Target, a type II toxin-antitoxin system HicA family toxin from an Acidimicrobiaceae bacterium: MVRPVSEFPALKANKVLRMLHRIGYRSVRQSGSHVRLEAEGRKPIVFSTHAGQEVPPRHLRDMLVEKAGLSDQEIDALL

Starting nanobody, numbered, like the target, straight along the chain: DVQLVESGGGLVQPGGSLRLSCAASGDISRFDTLGWYRQAPGKQRELVATIWGGNRTNYADSVKGRFTISRDNAKNTVYLQMNSLRPEDTAVYYCNALKELGILNVKDYWGQGTLVTVSS

Modelled complex:
Amino acid sequence: MVRPVSEFPALKANKVLRMLHRIGYRSVRQSGSHVRLEAEGRKPIVFSTHAGQEVPPRHLRDMLVEKAGLSDQEIDALL
Amino acid sequence: DVQLVESGGGLVQPGGSLRLSCAASGDISRFDTLGWYRQAPGKQRELVATIWGGNRTNYADSVKGRFTISRDNAKNTVYLQMNSLRPEDTAVYYCNALKELGILNVKDYWGQGTLVTVSS
């Protein structure tokens, strides 16, 4: 079961990157402030690395649920 | 750099248990994330478990409640205790250590793998 957007925080970009690294994502290409991250068996993520930028709840949910395919339990362990 | 060597794989019957060890050639406390991955024949490598921040852990849903990742920093060793094994757990299991060198710059270290076979 996937939780709604309202249950996701806004997080700093570097914290989100660390979370993605912990589940196997690695950067494979960068173009300006955008980076493409890939992990075996998961969908690619394009990520903005602007300094001081927060990732909004909707984007965080998309990354963890739609791209990474995590369950609620897996998400809780990372947050 | 670090070398990782897995051990403890073997043949086990369904319902059985195995404990995998990953011996590191250096201080594992300096890595940001330690983990176990597995790859079954004909499939992509998948995350099994990770440990970070001392004792924070994450597990794939398929192994939660059956597998436990742990570490002993004094012995520079990462463990995977596998209980209630099923045939679908058959795979080569790889130890992984991740070091963050910068915000987008990370270094992975991988072991050579240890084979676990759960025969039905």
């Amino acid at each position: 079961m996937v939780r709604p957007v309202s249950e996701f925080p806004a997080l700093k970009a570097n914290k989100v990157l660390r979370m993605l690294h912990r589940i196997g994502y690695r950067s494979v290409r960068q173009s300006g402030s955008h980076v493409r991250l890939e992990a075996e068996g998961r969908k690619p993520i394009v990520f903005s690395t602007h300094a001081g930028q927060e990732v909004p709840p909707r984007h965080l949910r998309d990354m963890l649920v739609e791209k990474a395919g995590l369950s609620d339990q897996e998400i809780d362990a990372l947050l | 750099d670090v070398q990782l060597v897995e051990s403890g794989g073997g043949l086990v019957q369904p319902g059985g248990s195995l404990r995998l060890s990953c011996a590191a050639s250096g201080d594992i406390s300096r890595f940001d994330t330690l983990g176990w991955y597995r790859q079954a024949p004909g499939k992509q490598r998948e995350l099994v478990a990770t440990i970070w921040g001392g004792n924070r852990t994450n597990y794939a849903d398929s192994v939660k409640g059956r597998f436990t990742i742990s570490r002993d920093n004094a012995k520079n060793t990462v463990y995977l205790q596998m209980n209630s094994l099923r045939p679908e757990d058959t795979a080569v299991y790889y130890c992984n250590a991740l070091k963050e060198l910068g915000i987008l710059n990370v270094k992975d270290y991988w072991g050579q793998g240890t084979l676990v076979t759960v025969s039905s």

Every structure and every gain or loss in binding described here is computed by a model; none of it is measured at the bench.

### T33I with I103L

What happens when Thr33 in CDR1 becomes isoleucine and Ile103 in CDR3 becomes leucine? The mutant is expected to be a much weaker binder than the starting design, which stays on as the incumbent. In the incumbent, Thr33 only grazes the target's Arg22, while Ile103 sits against the target's Asn14. The mutant yields no trustworthy placement, so there are no new contacts to read. Leucine is as greasy as isoleucine and differs only in shape, so hydrophobicity at 103 can't explain the drop. The two mutations can't be told apart.

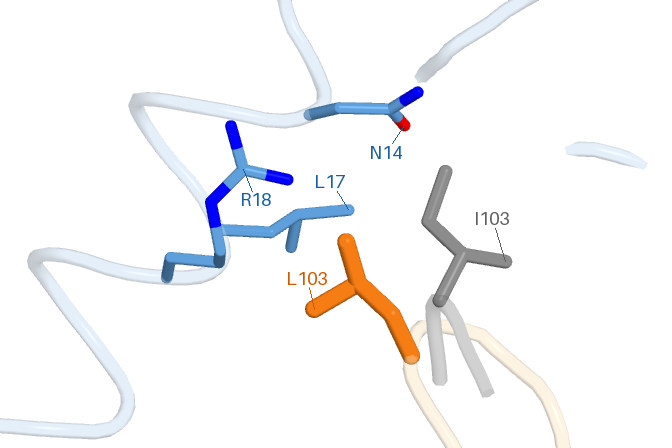
I103L beside target residues Asn14, Leu17 and Arg18, with the old side chain in gray, the new one in orange and the target in blue. Only one of the repeated predictions is pictured each time, with dashes for its possible hydrogen bonds; a bond that most other predictions lack is treated as absent in the text.

### W52Q with I103F

Can CDR2 exchange Trp52 for glutamine while CDR3 exchanges Ile103 for phenylalanine? This mutant underperforms in silico, and the incumbent is kept. Trp52 had rested on the target's Arg22, Ala77 and Leu78. Gln52 hydrogen-bonds to Arg22 and to the backbone of Arg18, but leaves Ala77 and Leu78. Phe103 spreads widely, from Ala13 to Ala51. Meanwhile the binder's Arg56 loses its hydrogen bonds to the backbones of Ala77 and Leu79 and ends up near Arg22, another positive charge. A likely reason is that polar glutamine can't replace tryptophan's broad aromatic surface, though Phe103 may share the blame.

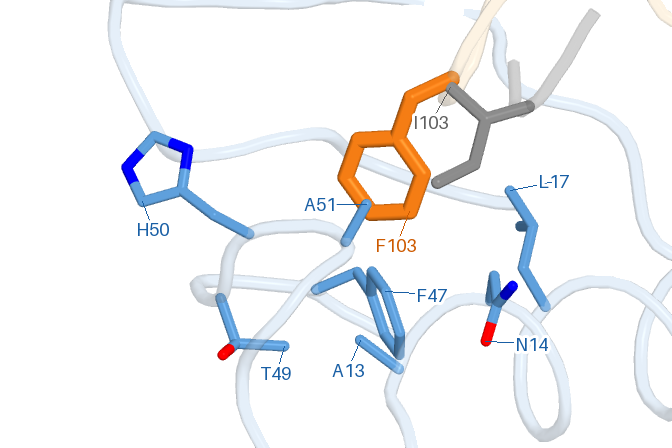
I103F among target residues Asn14, Leu17, Phe47, Thr49 and His50.

### E100D with K107Y

Both of these mutations are in CDR3: Glu100 becomes aspartate and Lys107 becomes tyrosine. Does the pair help? Yes, it is expected to be a stronger binder, and it becomes the incumbent. Yet the mutated residues hardly explain why. Asp100 still lies against the target's Arg18, as Glu100 did, and residue 107 has no steady target contact before or after. The changes appear elsewhere: the binder's Asp32 forms a salt bridge with Arg22, Tyr37 hydrogen-bonds to Arg26, and Thr50 meets Arg22. In exchange, Trp52 leaves Ala77 and Lys64 leaves Gln73. How the mutations bring this about, the contacts don't say.

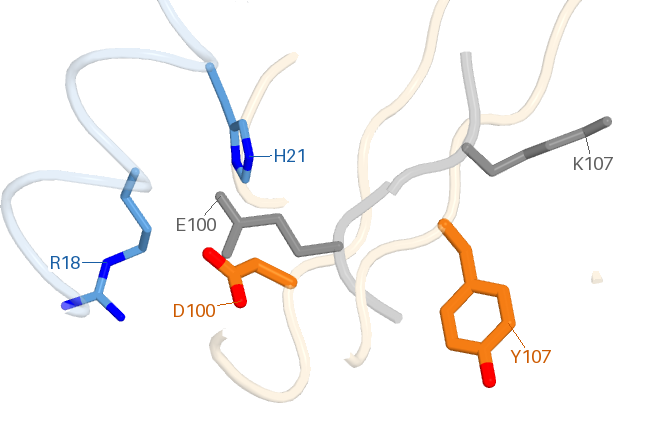
E100D and K107Y, with target residues Arg18 and His21.

### T33V with N58L

Now Thr33 in CDR1 becomes valine and Asn58 in CDR2 becomes leucine. How does the mutant fare? It outperforms the incumbent in silico and takes its place. Val33 keeps Thr33's contact with the target's Arg22. Residue 58 changes more: asparagine touched only Ile23, while leucine reaches Ile23, Glu74, Ala77 and Leu78. The binder's Asp61 also gains hydrogen bonds to Ser71 and Glu74, although Asp32's salt bridge with Arg22 disappears. A plausible reason for the gain is that a greasy side chain suits the largely greasy patch facing position 58. Valine's own share remains unknown.

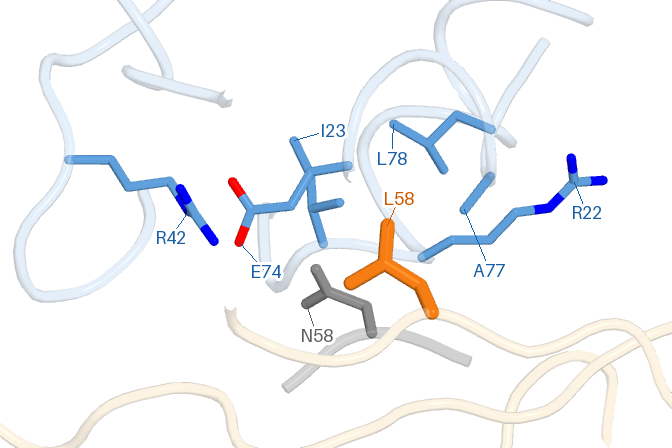
N58L among target residues Ile23, Glu74, Ala77 and Leu78.

### L98Q with D108E

Two more CDR3 positions: what if Leu98 becomes glutamine and Asp108 becomes glutamate? The mutant is expected to be a weaker binder, so the incumbent stays. Leu98 had lain against the target's His21 and Arg26. Gln98 hydrogen-bonds to the backbone of His21 and still touches Arg26, but no longer packs against His21. Glu108 preserves the salt bridge with Arg26 that Asp108 made. The binder's Asn96, however, loses its hydrogen bond to Arg26. Since the acid's contacts survive, suspicion falls on the polar side chain at 98, but this mutant alone can't prove it.

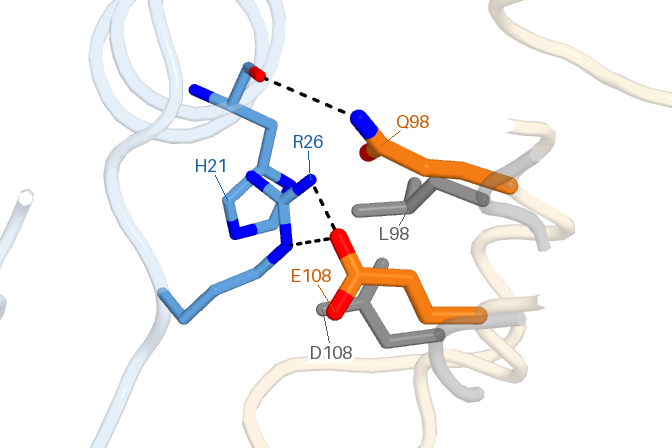
L98Q and D108E near target residues His21 and Arg26.

### L58N with Y59I

What if Leu58 goes back to asparagine, with its CDR2 neighbor Tyr59 becoming isoleucine? The mutant falls far below the incumbent in silico and is dropped. Leu58 had covered the target's Ile23, Glu74, Ala77 and Leu78, and Tyr59 had hydrogen-bonded to Gln73 through its backbone. For the mutant, the model settles on no reliable arrangement. The starting design carried Asn58 and still had a readable interface, so asparagine alone seems an insufficient explanation. Losing Tyr59, or losing both together, may matter more.

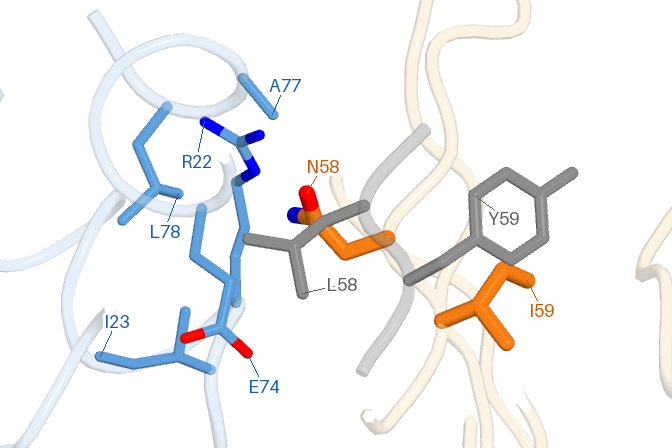
L58N and Y59I near target residues Ile23, Glu74, Ala77 and Leu78.

### W52E with L58P

Can CDR2 take glutamate in place of Trp52 and proline in place of Leu58? The prediction is a much weaker binder, and the incumbent remains. Trp52 had leaned on the target's Arg22 and Leu78, close to the surface covered by Leu58. No dependable pose emerges for the mutant, so whether Glu52 could pair with Arg22 is unknown. The likeliest reading is that removing two large hydrophobic side chains from neighboring ground costs too much. Which removal hurts more is unresolved.

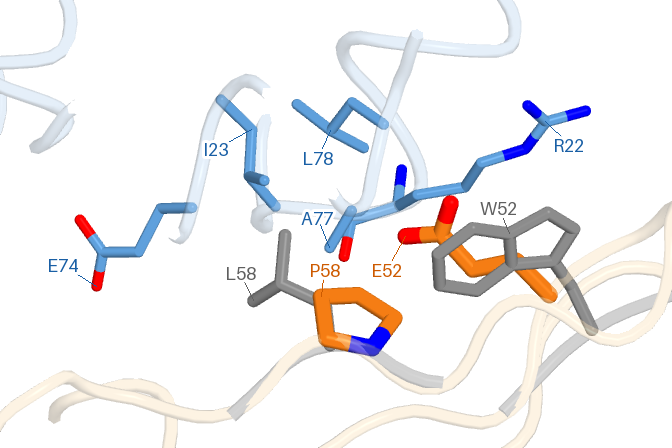
W52E and L58P laid onto the incumbent's pose, near target residues Arg22, Ile23, Ala77 and Leu78.

### T57L with D108E

D108E returns, this time alongside T57L in CDR2. Does the new company change the result? The mutant performs about on a par with the incumbent in silico, which isn't enough to replace it. Residue 57 makes only slight contact with the target's Ala77, as threonine or as leucine. Glu108 again holds its salt bridge with Arg26, and the binder's Asp100 gains a hydrogen bond to His21. Either acid seems to serve at 108, presumably because both carry the negative charge that Arg26 attracts. That strengthens the earlier suspicion about L98Q.

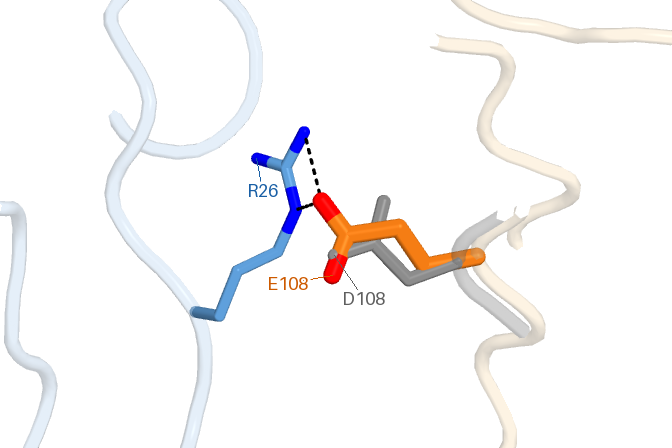
D108E opposite target residue Arg26.

### T50D with Y59L

What follows when Thr50 becomes aspartate and Tyr59 becomes leucine, both in CDR2? The mutant is predicted to bind far more weakly, and the incumbent holds. Thr50's side chain had hydrogen-bonded to the backbone of the target's Arg22, and Tyr59's backbone to Gln73. The model offers no credible pose for the mutant, so the fate of either bond is unknown. Tyr59 has now been replaced by an aliphatic residue in two failing pairs, which makes it a suspect, but Asp50 could be responsible here.

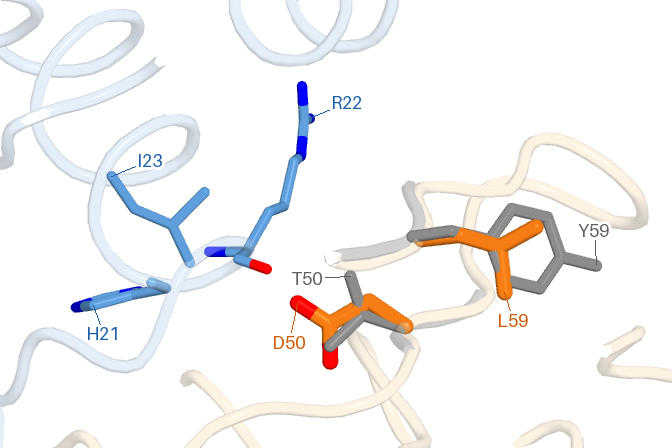
T50D and Y59L laid onto the incumbent's pose, near target residues His21, Arg22 and Ile23.

### R56Y with L104K

Suppose Arg56 in CDR2 becomes tyrosine and Leu104 in CDR3 becomes lysine. Is the interface still there? Apparently not: the mutant underperforms badly in silico, and the incumbent stays. Arg56's side chain had hydrogen-bonded to the backbone of the target's Ala77, while Leu104 had rested on Gln30. Nothing definite can be read from the mutant's structure. One probable cost is placing lysine's positive charge where a hydrophobic side chain had been, but R56Y is not cleared.

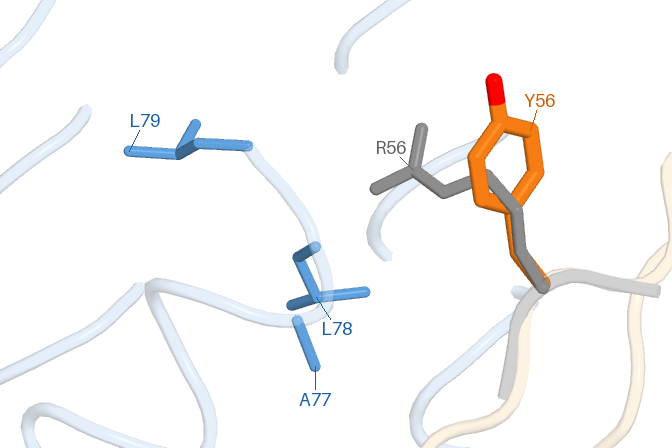
R56Y laid onto the incumbent's pose, near target residues Ala77, Leu78 and Leu79.

### R56W with L98W

Would tryptophan serve at both Arg56 in CDR2 and Leu98 in CDR3? The mutant is expected to be a much weaker binder, leaving the incumbent in place. Before the change, Arg56 hydrogen-bonds to the backbone of Ala77, and Leu98 sits against His21 and Arg26, all three on the target. Afterward the model can't place the binder with confidence. Tryptophan is far bulkier than leucine, so crowding at 98 is a fair guess. So is the loss of arginine at 56, and nothing here separates them.

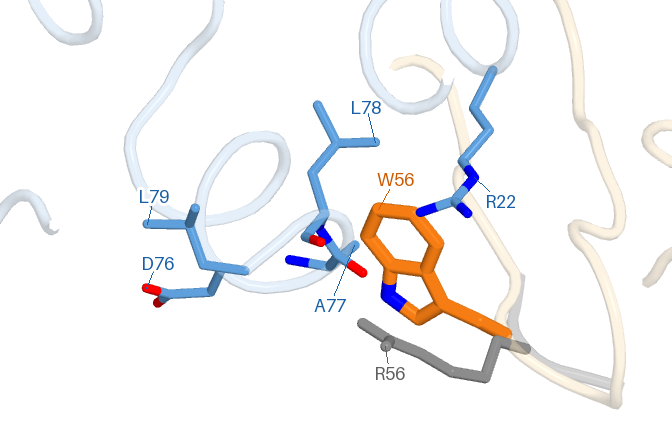
R56W laid onto the incumbent's pose, near target residues Asp76, Ala77, Leu78 and Leu79.

### D100E with L104I

In CDR3, what if Asp100 returns to glutamate and Leu104 becomes isoleucine? The mutant is expected to be a stronger binder and is the new incumbent. Asp100 had only brushed the target's Arg18 and His21; Glu100 packs against both and hydrogen-bonds to His21. Ile104 keeps Leu104's contact with Gln30 and adds Val35. Nearby, Ile103 gains Asn14 but gives up a backbone hydrogen bond to Ser27. Glutamate's extra length may account for its fuller contact, though the credit is shared with L104I. The return to glutamate also warns against reading the earlier E100D pair as a preference for aspartate.

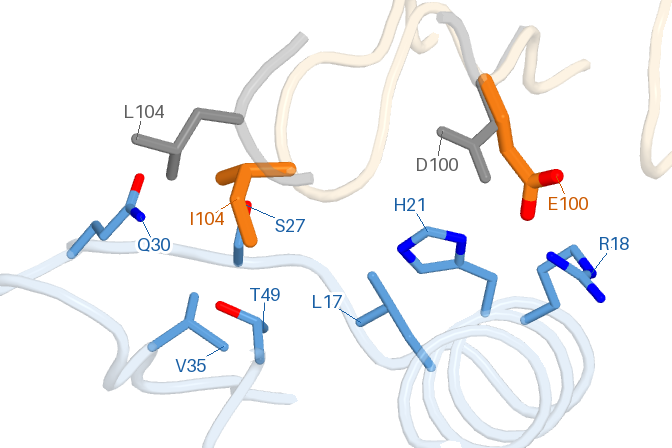
D100E and L104I among target residues Arg18, His21, Gln30 and Val35.

### V33Q with D108W

Can Val33 in CDR1 become glutamine while Asp108 in CDR3 becomes tryptophan? In silico the mutant falls far short, so the incumbent is retained. Val33 had touched the target's Arg22, and Asp108 had formed the salt bridge with Arg26. The mutant has no pose worth interpreting. One loss is certain from chemistry alone: uncharged tryptophan can't make a salt bridge with Arg26. Whether that accounts for the whole drop depends on what V33Q does, which this pair can't show.

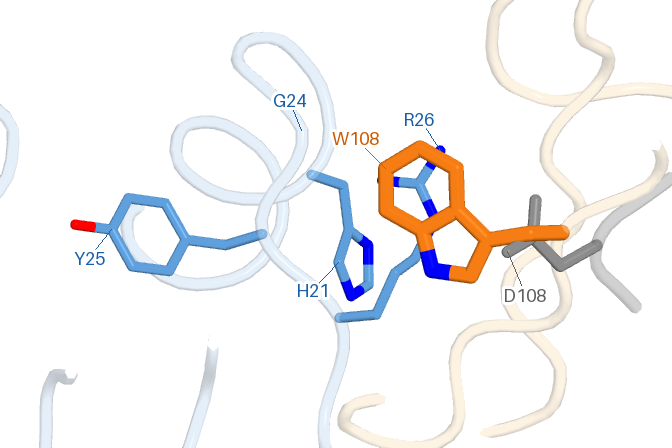
D108W laid onto the incumbent's pose, near target residues His21, Gly24, Tyr25 and Arg26.

### N96G with I103F

What if CDR3 loses the side chain of Asn96, through glycine, and takes phenylalanine at Ile103? The mutant is predicted to be a much weaker binder, and the incumbent carries on. Asn96 had hydrogen-bonded to the target's Arg26; Ile103 had packed against Asn14 and Leu17. The model finds no convincing arrangement for the mutant. Glycine has no side chain with which to hold Arg26, which may contribute. But I103F also belonged to an earlier losing pair, so both mutations remain under suspicion.

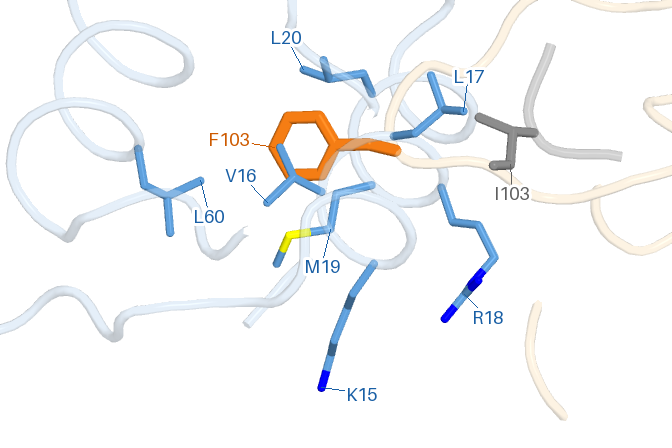
I103F laid onto the incumbent's pose, near target residues Leu17, Arg18, Leu20 and Leu60.

### T57L with L98F

Does phenylalanine suit position 98 in CDR3, with T57L repeated in CDR2? The mutant roughly ties with the incumbent in silico, and the incumbent is kept. Phe98 touches the target's His21 and Arg26, just as Leu98 did, and Leu57 still only skims Ala77. Around them contacts are traded: Glu100 loses its hydrogen bond to His21, and Ile103 swaps Asn14 for Val35 and a backbone hydrogen bond to Ser27. Position 98 seems to accept another hydrophobic side chain, plausibly because phenylalanine can cover the same two residues.

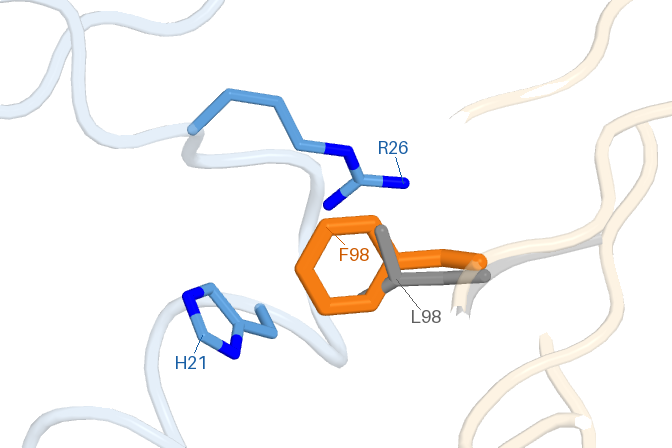
L98F against target residues His21 and Arg26.

### V33Q with T57M

V33Q comes back, now paired with T57M in CDR2. What does it do in this setting? The mutant is neither clearly stronger nor weaker in silico, so the incumbent stays. Gln33 keeps contact with the target's Arg22 and adds hydrogen bonds to it and to the backbone of His21. Met57 barely meets Ala77. Against those gains, Asn96 loses its hydrogen bond to Arg26 and Leu98 its contact with His21, which may be why the new bonds bring no net advantage. Since V33Q is tolerated here, D108W looks the likelier culprit in their earlier failure.

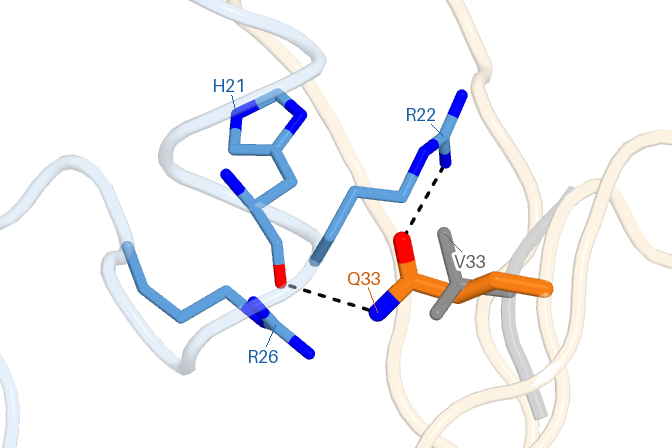
V33Q near target residues His21, Arg22 and Arg26.

### L58D with Y59R

How does CDR2 cope with aspartate at Leu58 and arginine at Tyr59? The mutant is expected to be a much weaker binder, and the incumbent survives. This time there is a pose to inspect, and it has shifted. Asp58 meets only Glu74 of the four target residues that Leu58 covered, and the two share a negative charge. Arg59 hardly reaches Glu74, and Tyr59's backbone hydrogen bond to Gln73 is gone. Repulsion between Asp58 and Glu74 is a reasonable explanation, with Y59R as a possible accomplice.

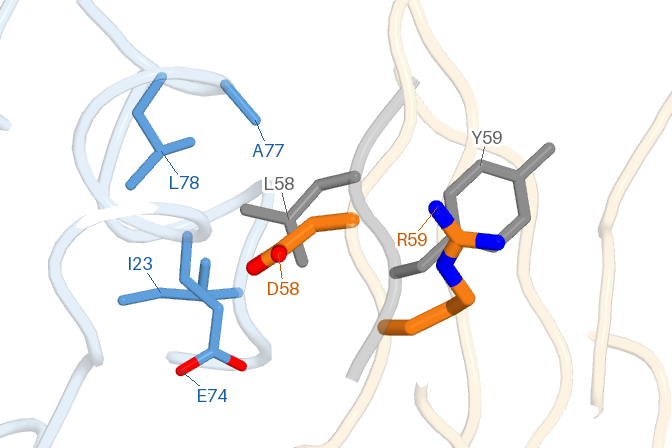
L58D and Y59R near target residues Ile23, Glu74, Ala77 and Leu78.

### L58F with N96G

If a hydrophobic residue suits position 58, will phenylalanine do as well as leucine there, with N96G alongside in CDR3? The mutant lands far below the incumbent in silico and is set aside. Leu58's four target contacts and Asn96's hydrogen bond to Arg26 are the interactions at stake, but the model gives no firm pose to show what becomes of them. Phenylalanine is larger and more rigid than leucine, so it may fit poorly. N96G, however, has now appeared in two failing pairs, and either mutation could be to blame.

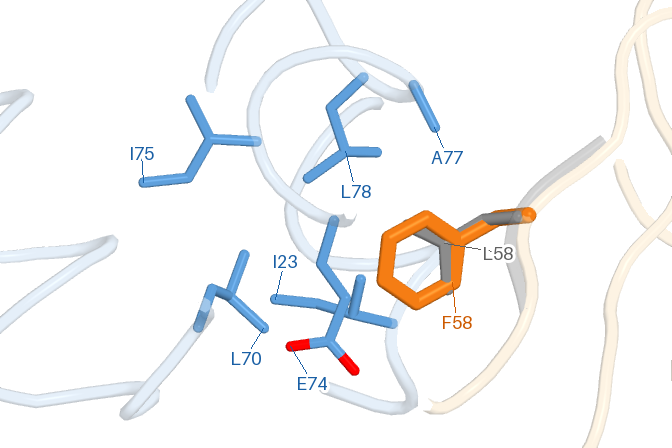
L58F laid onto the incumbent's pose, near target residues Ile23, Glu74, Ile75, Ala77 and Leu78.

### What this target wants

The last incumbent, the mutant that brought in D100E and L104I, is the best design overall. It differs from the start by T33V, N58L, L104I and K107Y, and is expected to be a much stronger binder.

Final nanobody: DVQLVESGGGLVQPGGSLRLSCAASGDISRFDVLGWYRQAPGKQRELVATIWGGNRTLYADSVKGRFTISRDNAKNTVYLQMNSLRPEDTAVYYCNALKELGIINVYDYWGQGTLVTVSS

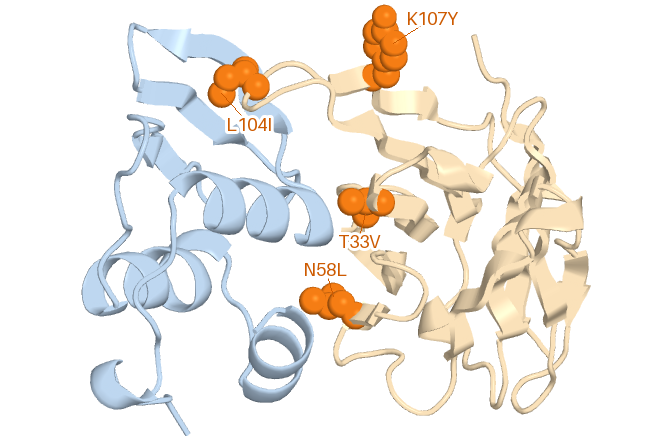
The whole final complex, with the target in pale blue, the binder in pale orange and the side chains that differ from the start as orange spheres.

So what do the predictions favor? First, a hydrophobic CDR2 surface over the target's Ile23, Ala77 and Leu78. Leucine at 58 is the best choice seen; asparagine, proline, aspartate and phenylalanine all sit in failing pairs. Trp52 is best left aromatic, as glutamine and glutamate both accompany losses. Keep Tyr59 and Arg56 too, though their replacements were never tested alone.

CDR3 needs greasy side chains at 98, 103 and 104. Leucine or phenylalanine serves at 98, while glutamine and tryptophan appear in weaker mutants. Ile103 looks particular about shape, since leucine and phenylalanine both coincide with losses. At 104, isoleucine belongs to a winning pair and lysine to a failing one.

The target's arginines call for acids. Aspartate or glutamate at 108 holds Arg26, and Glu100 meets Arg18 and His21. Arg45, never varied, pairs with the target's Glu40. Avoid negative charge at 58, beside Glu74, and be wary of removing Asn96.

Some positions are forgiving. Residue 57 accepts leucine or methionine with little effect, and 33 accepts valine or glutamine, although isoleucine there belongs to a failing pair. The gain that came with K107Y remains unexplained, because residue 107 makes no steady contact with the target.